The antibody covers a mostly helical surface of a DUF4180 domain-containing protein from Saccharospirillum, where nonpolar side chains lie among polar and charged ones.

Target sequence: MKQHTQLASDLIGRAMEHGYLLLDETELPAEFFNLSTGLAGEVMQKFVNYQLPLAIVVRAPSDHGDRFAELVHEHQRHPMIRFFADAESANVWLDSSR

Starting antibody variable domains: VH: EVQLQESGPGLVKPSETLSLTCTVSGFSLSNYDISWVRQPPGKGLEWLGVMLAGDYQAYNSVFKSRLTISKDNSKNQVSLKLSSVTAADTAVYYCARIDDDDNSFAYWGQGTLVTVSS VL: DIVLTQSPDSLAVSLGERATINCRASESVVMYGFSQEHWFQQKPGQPPKLLIYRASNRASGIPDRFSGSGSRTDFTLTISSLQAEDVAVYYCHQNVIVPTTFGGGTKVEIK

Predicted starting complex, target first:
Amino acid sequence: MKQHTQLASDLIGRAMEHGYLLLDETELPAEFFNLSTGLAGEVMQKFVNYQLPLAIVVRAPSDHGDRFAELVHEHQRHPMIRFFADAESANVWLDSSR
Amino acid sequence: EVQLQESGPGLVKPSETLSLTCTVSGFSLSNYDISWVRQPPGKGLEWLGVMLAGDYQAYNSVFKSRLTISKDNSKNQVSLKLSSVTAADTAVYYCARIDDDDNSFAYWGQGTLVTVSS
Amino acid sequence: DIVLTQSPDSLAVSLGERATINCRASESVVMYGFSQEHWFQQKPGQPPKLLIYRASNRASGIPDRFSGSGSRTDFTLTISSLQAEDVAVYYCHQNVIVPTTFGGGTKVEIK
């Protein structure tokens, strides 16, 4: 929990500098992709709470397991948090988000 | 063990700056967000803003132009400054912490009354 | 901002009788499958005390007579058998979107 709180707060701080955050999956610890750890939930909860767009580049969501792939699918039209196969498509969405 | 305690002057003159400190124990400010909430006498609760564990702040837009929240991790202190106060700023001021599992304010300080009077 | 509207503003209930307090949110407070709605009790001179979190879960140490129900926008706090120590002001709260907001409060008194 302490490590999770620190990560979520650091990412929010980066997002506040620019009004959004773009991440590559390699910038996230393995615990993020394991939904039972709660790390993804804590991070995404903060981005919703503070109304900051978050785009995460994940090249093959199913490589992180079926539960993570389902989370990605559920976020296809989410207003604040989305996943993309590449940075170009992520930037298109971020540019159109405010 | 988790404890929060507000401190500061109880009386502030109009147009001056209200300055308060929340001292915490039983946890690290580098790991938890601290919010400020106030309650005018006989009225409800108003969220003012938050100091994030990552040293960034967010403010209620109603107060944003007058409000500064800062912290000193080494002293376990979060500070609140509200400038250009009026009688409408008379309230009990609380600091509070979210429980990570519940997304709720499970921990509150005792509160400190600040009266704005000439 | 999400506005929370409590009803009634005040409520007088006989000892041992049921008290019911309602909270309506101006928009859904659901986040990741859970309603981010909470209930607090506040007695004079004291900070708010968490009673119910995420609509229906009792906080640690809270007696069974307190229960919460509802989802999305409509929530209820029930005190099944009012005790003298339950005289207080009760607030609902949402923490789905900043600014996090509170209802206007419901004062519960002994009839």
């Amino acid at each position: 929990m302490k490590q999770h709180t620190q990560l979520a707060s650091d990412l929010i701080g980066r997002a506040m500098e620019h009004g959004y955050l773009l991440l590559d999956e390699t910038e996230l610890p393995a615990e993020f992709f394991n939904l039972s750890t709660g790390l993804a939930g804590e991070v995404m909860q903060k981005f919703v709470n503070y109304q900051l767009p978050l785009a995460i580049v994940v090249r093959a969501p199913s490589d992180h397991g079926d539960r993570f792939a389902e989370l990605v699918h559920e976020h296809q039209r989410h207003p604040m948090i989305r996943f993309f196969a590449d940075a170009e498509s992520a930037n298109v969405w971020l540019d159109s988000s405010r | 063990e988790v404890q929060l305690q507000e401190s500061g002057p109880g009386l502030v003159k109009p147009s001056e700056t209200l300055s308060l400190t929340c001292t915490v124990s039983g946890f690290s400010l580098s790991n938890y967000d601290i919010s400020w909430v106030r309650q005018p006498p006989g009225k409800g609760l108003e969220w003012l803003g938050v100091m994030l564990a990552g040293d960034y702040q967010a403010y209620n837009s109603v107060f944003k132009s007058r409000l500064t929240i800062s912290k000193d991790n080494s002293k376990n202190q979060v500070s609140l400054k509200l400038s250009s106060v009026t009688a409408a700023d008379t309230a009990v001021y609380y600091c509070a912490r979210i429980d990570d599992d519940d997304n709720s304010f499970a921990y509150w300080g005792q509160g400190t009354l600040v009266t704005v009077s000439s | 901002d999400i506005v929370l509207t409590q009803s009634p503003d005040s409520l007088a209930v006989s000892l041992g009788e049921r008290a019911t307090i309602n909270c309506r949110a101006s928009e859904s407070v659901v986040m990741y499958g859970f309603s981010q709605e909470h209930w607090f009790q506040q007695k004079p001179g004291q900070p708010p005390k968490l009673l119910i979190y995420r609509a229906s879960n009792r906080a640690s140490g809270i007696p069974d007579r307190f229960s919460g129900s509802g989802s999305r926008t409509d929530f209820t706090l029930t005190i099944s058998s009012l005790q003298a120590e339950d005289v207080a002001v009760y607030y609902c709260h949402q923490n789905v979107i900043v600014p996090t907001t509170f209802g206007g409060g419901t004062k519960v008194e002994i009839k």

All structures and binding effects described here are predicted by computation, and none has been measured in a laboratory. Antibody residues are marked heavy or light and numbered sequentially along each chain. The starting design is the current lead until a mutant outranks it.

What happens on changing heavy Leu52 to Ser?

Predicted binding is greatly reduced. The leucine rests against target Ile12, Met16 and Tyr50, and with serine the antibody cannot be placed reliably. A small polar side chain probably cannot cover this hydrophobic patch.

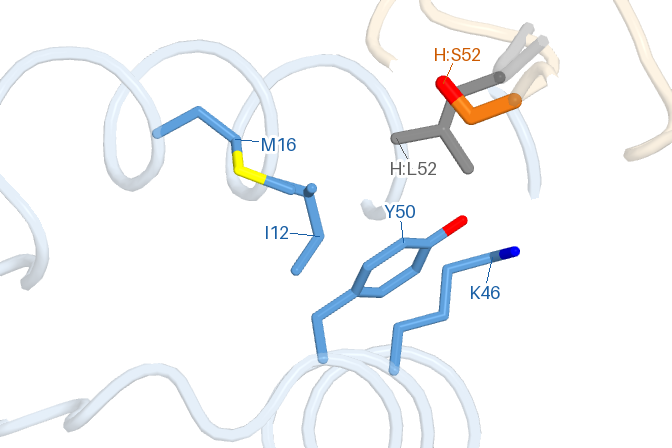
Heavy Leu52 to Ser, with the old side chain gray, the new one orange, and target Ile12, Met16, Lys46 and Tyr50 blue. In every panel, a dashed line is a polar contact in that particular model; some don't hold up in repeat predictions, and the text doesn't count them.

How does heavy Gly54 to Phe fare alongside light Tyr32 to Thr?

The mutant ranks far worse. Heavy Gly54 only grazes the target, while light Tyr32 lies against target Met44 and hydrogen-bonds to His75. No dependable complex emerges, so crowding by phenylalanine and loss of the tyrosine ring both remain possible causes.

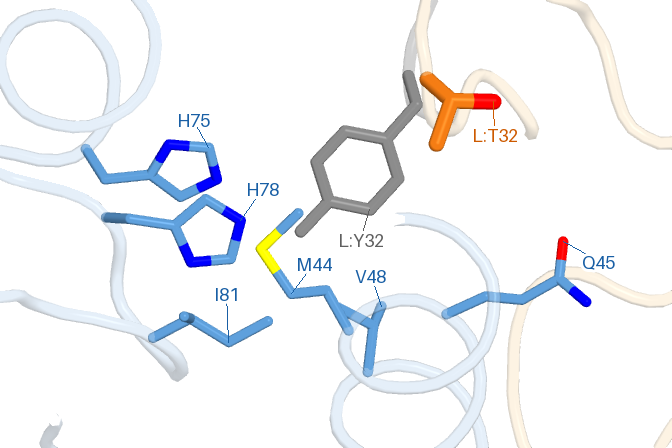
Light Tyr32 to Thr, overlaid on the earlier pose near target Met44 and His75.

What about heavy Asp33 to Asn, heavy Leu52 to Asn and light Val98 to Gly?

Together they score far below the current lead, with an uncertain binding geometry. They remove the charge paired with target Lys46, the leucine on the hydrophobic patch, and the valine side chain against target Asn49 and Tyr50. Any of these could matter.

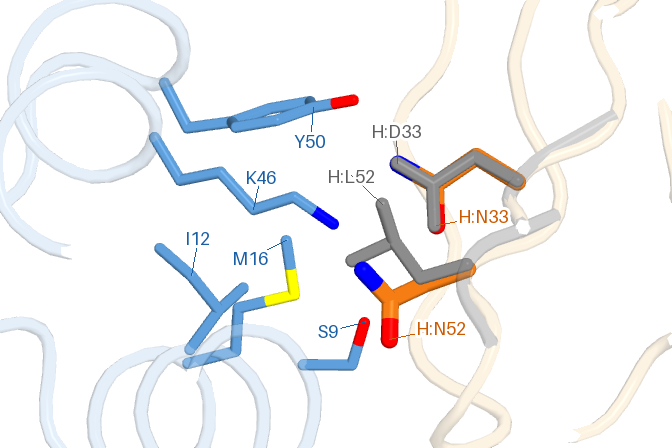
Heavy Leu52 to Asn and Asp33 to Asn, overlaid on the earlier pose near target Met16, Lys46 and Tyr50.

What comes of heavy Ala58 to Ile with light Met31 to Leu?

Predicted affinity is higher, and this becomes the current lead. The larger heavy Ile58 keeps target Tyr50 and also reaches Met16, plausibly burying more nonpolar surface. Light Leu31 meets target Gln45 and Val48, as methionine does. Nearby hydrogen bonds also rearrange, and neither edit can be credited alone.

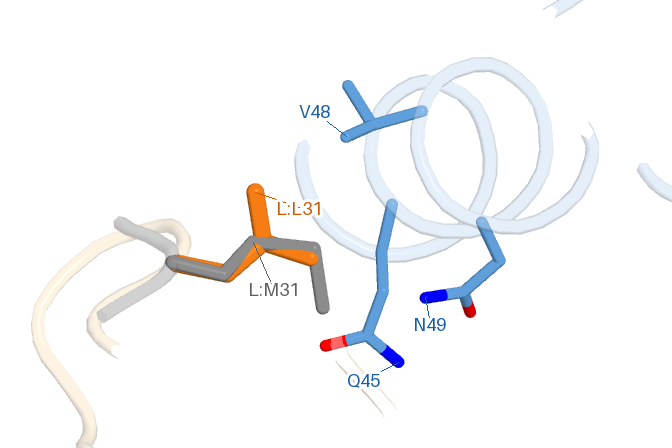
Light Met31 to Leu beside target Gln45, Val48 and Asn49.

How do heavy Asn31 to Asp, heavy Gly54 to Ser and light Gln36 to Leu compare?

The mutant ranks better, and all three carry forward. Light Leu36 trades a hydrogen bond to target Gln45 for packing against it, which glutamine's carbon stem may favor. Heavy position 31 leaves target Met1 and only brushes Thr5 and Gln6, while heavy Ser54 skims target Ser9 and Gly13.

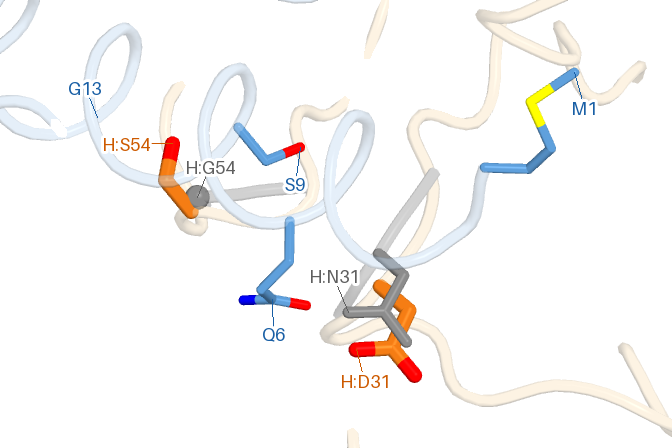
Heavy Asn31 to Asp and Gly54 to Ser near target Met1, Gln6, Ser9 and Gly13.

What does heavy Gln57 to Ala do?

Predicted binding is improved, and the edit is kept. Either side chain makes only glancing contact with target Met16, so the contacts do not explain the gain.

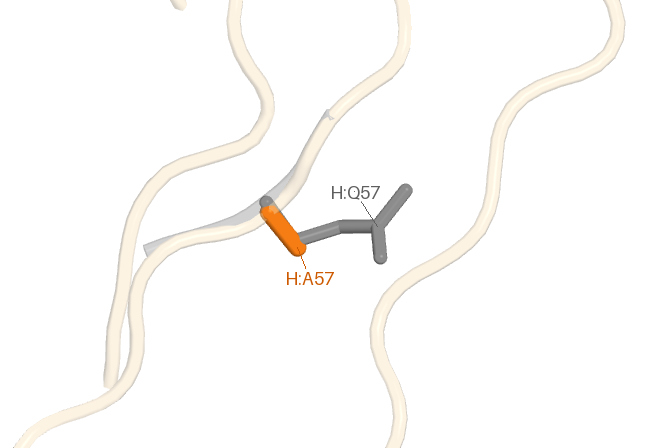
Heavy Gln57 to Ala, with no target residue near enough to draw.

What follows from heavy Tyr56 to Ile, light Leu31 to Ile and light Leu36 to Ile?

Predicted affinity is much lower. Heavy position 56 keeps target Gly13 but loses Met16 and Glu17. Light Ile31 preserves its contacts, whereas light Ile36 falls away from target Gln45. Isoleucine branches nearer the backbone than leucine and may fit poorly there, though the edits are not separated.

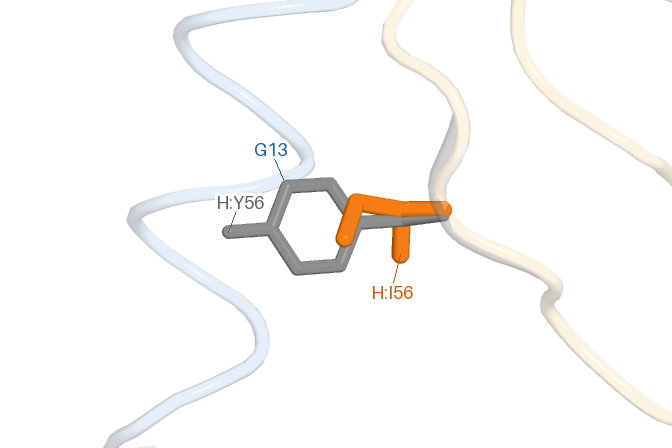
Heavy Tyr56 to Ile near target Gly13, with the old binder overlaid on the new pose.

Where do heavy Tyr56 to Gly, light Phe34 to Lys and light Thr100 to Phe leave the design?

It scores above the current lead and replaces it. Glycine gives up the tyrosine's packing on target Gly13, Met16 and Glu17, but light Phe100 gains contact with target Tyr50, which may compensate. Light Lys34 just reaches target Gln45. A salt bridge to target Lys46 passes from heavy Asp100 to heavy Asp102.

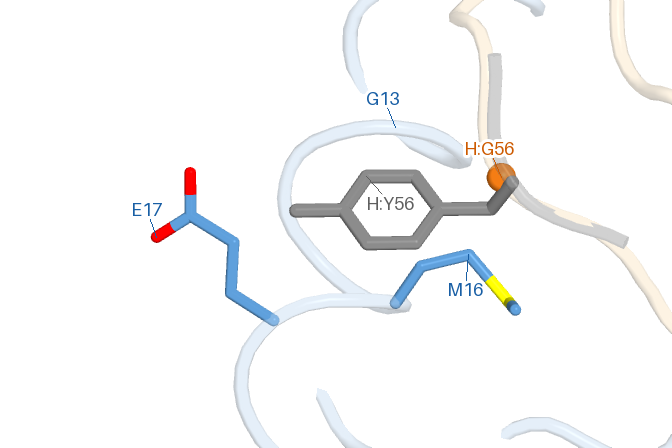
Heavy Tyr56 to Gly beside target Gly13, Met16 and Glu17.

What is the effect of light Leu31 to Arg with light Leu36 to Val?

The pair is expected to reduce affinity sharply. Arginine loses target Val48, a nonpolar partner probably better suited to leucine, and the shorter valine scarcely reaches target Gln45. The heavy Asp102 salt bridge also goes, as does light Val96's backbone hydrogen bond to target Asn49.

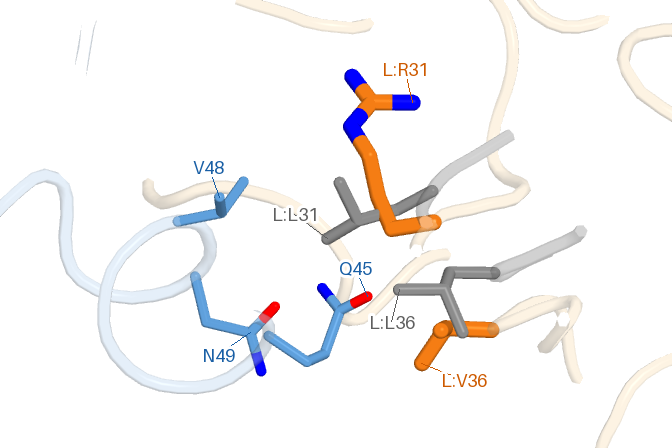
Light Leu31 to Arg and Leu36 to Val near target Gln45, Val48 and Asn49.

And heavy Asp31 to Gln with heavy Ser54 to Asn?

This mutant ranks worse. Heavy Gln31 stays peripheral, while heavy Asn54 turns faint contacts into a hydrogen bond with the backbone of target Ser9 and packing on Gly13. Losing the heavy Asp102 salt bridge may outweigh those additions.

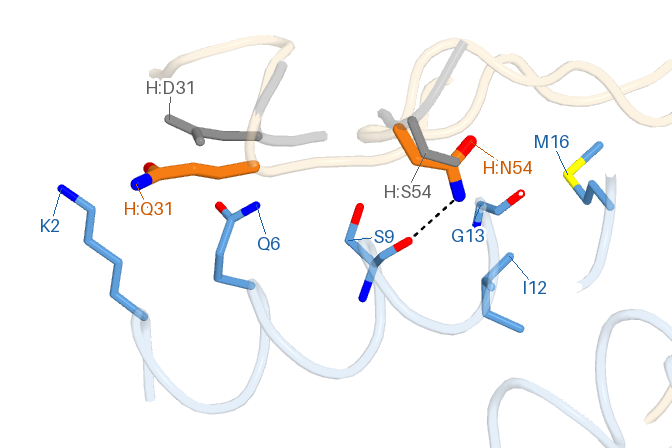
Heavy Ser54 to Asn and Asp31 to Gln near target Gln6, Ser9 and Gly13.

How do heavy Asp102 to Gln, light Leu31 to Met and light Val98 to Tyr perform?

They score far below the current lead, and no trustworthy pose results. Glutamine cannot form the salt bridge with target Lys46, methionine reverses an earlier edit, and tyrosine may be too bulky where light Val98 bonds backbone to backbone with target Asn49. The cause remains unresolved.

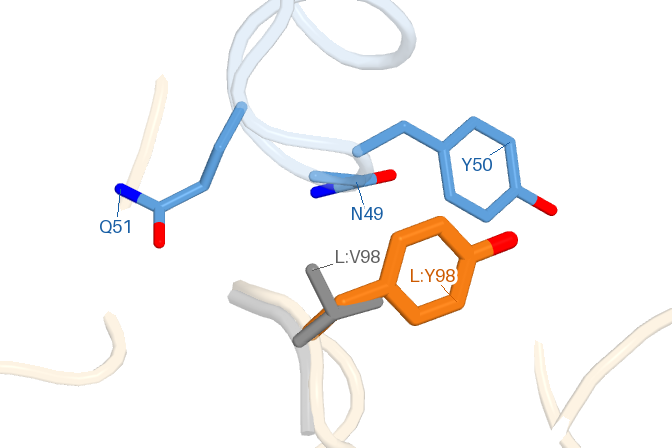
Light Val98 to Tyr, overlaid on the earlier pose near target Asn49, Tyr50 and Gln51.

What results from light Tyr32 to Ser and light Val98 to Ala?

Predicted binding is greatly reduced. Serine loses the ring's contacts with target Met44, Gln45 and His75. Alanine retains the backbone bond to target Asn49 but no longer lies against Tyr50 and Gln51, suggesting that this bond does not suffice without the surrounding packing.

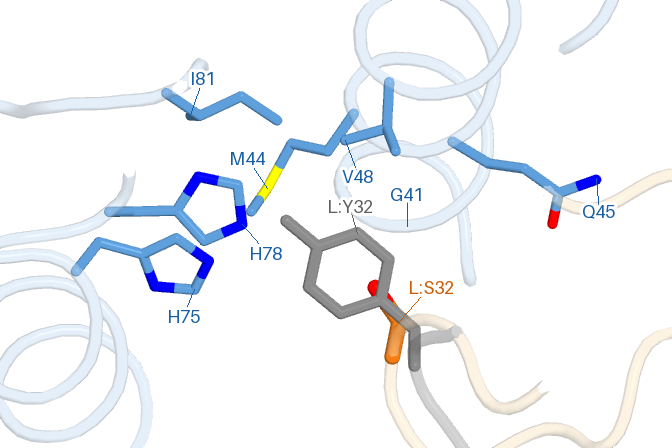
Light Tyr32 to Ser near target Met44, Gln45 and His75.

How does light Leu36 to Lys fare alone?

Predicted affinity is lower. Lysine hydrogen-bonds to target Gln45 instead of packing against it, and the heavy Asp102 salt bridge disappears. This single edit suggests that leucine's nonpolar fit is worth more here than a hydrogen bond from a charged group.

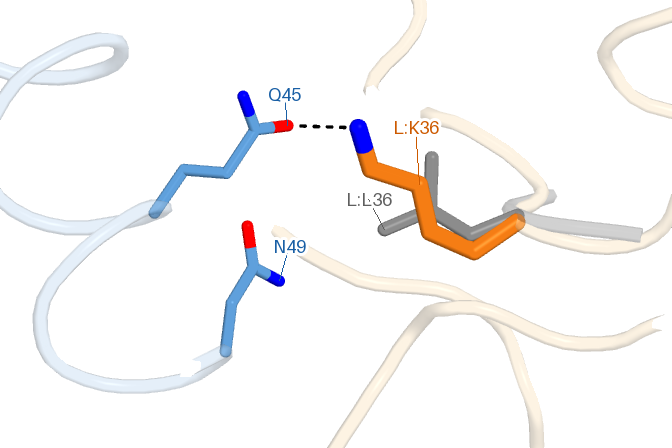
Light Leu36 to Lys beside target Gln45 and Asn49.

What of heavy Asp31 to Tyr, light Tyr32 to Phe and light Leu36 to Ala?

The mutant ranks far worse. Heavy Tyr31 gains packing on target Met1 and Gln6. Light Phe32 keeps the ring's packing but lacks the hydroxyl that bonds to target His75, and light Ala36 loses target Gln45. Either loss could contribute, as could the broken heavy Asp102 salt bridge.

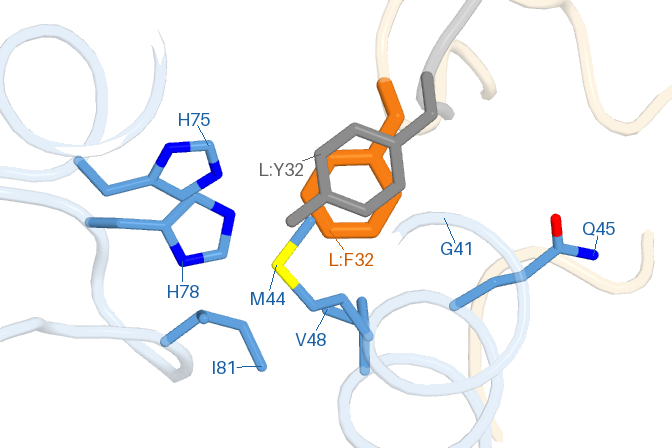
Light Tyr32 to Phe near target Met44, Gln45, Val48 and His75.

What happens with heavy Ile98 to Leu and heavy Asn103 to Asp?

They are expected to enhance affinity, and both join the current lead. Neither old residue contacts the target steadily. Heavy Leu98 now grazes target Lys46 and Tyr50, and heavy Asp103 and light Lys34 both hydrogen-bond to target Gln45. The target Lys46 salt bridge returns to heavy Asp100, despite the like charge of target Glu42 nearby. This polar network may explain the gain.

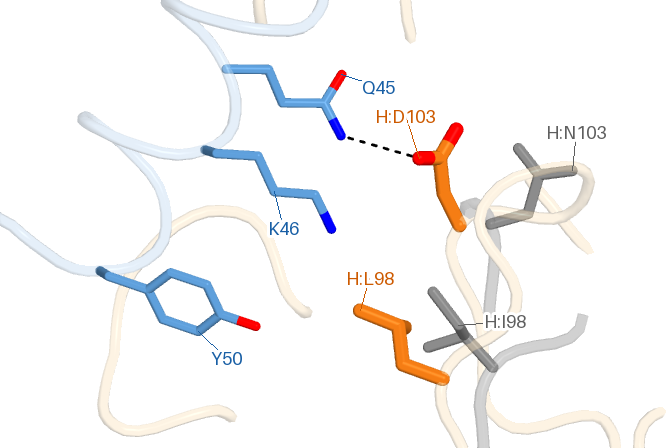
Heavy Ile98 to Leu and Asn103 to Asp near target Gln45, Lys46 and Tyr50.

How does heavy Ser54 to Ala with light Ile97 to Thr compare?

Predicted binding is essentially unchanged, so the current lead stays. Alanine, like serine, hardly touches the target, and threonine, branched like isoleucine, preserves the contacts with target Val48 and Gln51.

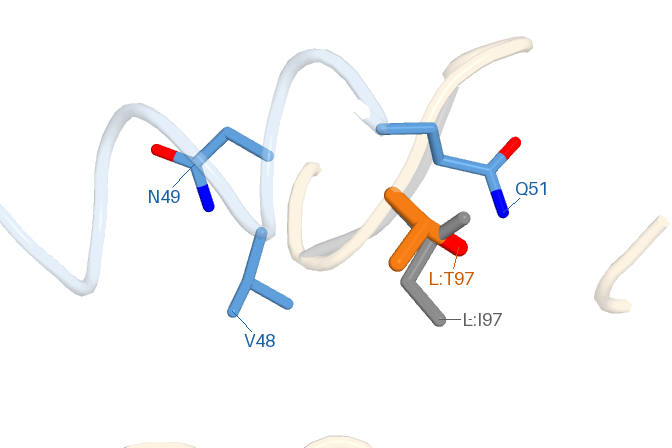
Light Ile97 to Thr beside target Val48, Asn49 and Gln51.

Which design ranks best overall?

It is the mutant that adds heavy Leu98 and Asp103, and it ranks far better than the start. It also carries heavy Asp31, Ser54, Gly56, Ala57 and Ile58, and light Leu31, Lys34, Leu36 and Phe100.

Its sequence: VH: EVQLQESGPGLVKPSETLSLTCTVSGFSLSDYDISWVRQPPGKGLEWLGVMLASDGAIYNSVFKSRLTISKDNSKNQVSLKLSSVTAADTAVYYCARLDDDDDSFAYWGQGTLVTVSS VL: DIVLTQSPDSLAVSLGERATINCRASESVVLYGKSLEHWFQQKPGQPPKLLIYRASNRASGIPDRFSGSGSRTDFTLTISSLQAEDVAVYYCHQNVIVPFTFGGGTKVEIK

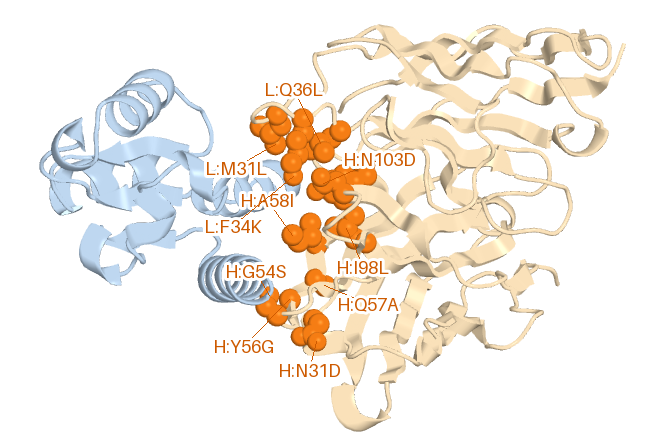
The whole final complex, with the target pale blue, the binder pale orange, and side chains that differ from the start as orange spheres.

What does this target want from a binder?

The predictions favor nonpolar cover for target Met16 and Tyr50, from heavy Leu52 and Ile58, with light Phe100 also on Tyr50. They favor leucines at light 31 and 36 along the helix bearing target Gln45, and tyrosine at light 32, offering a ring to target Met44 and a hydroxyl to His75. Light 95, 96 and 98 hold target Asn49 through their backbones, with valine preferred at 98. Aspartates at heavy 33, 100 and 103 partner target Tyr50, Lys46 and Gln45 respectively.

Single edits argue against serine at heavy 52 and lysine at light 36. Combined edits argue, less certainly, against replacing light Tyr32, resizing light Val98, or shortening light Leu36. Overall, the predictions favor adding hydrogen bonds only where the existing packing and an acidic partner for target Lys46 survive.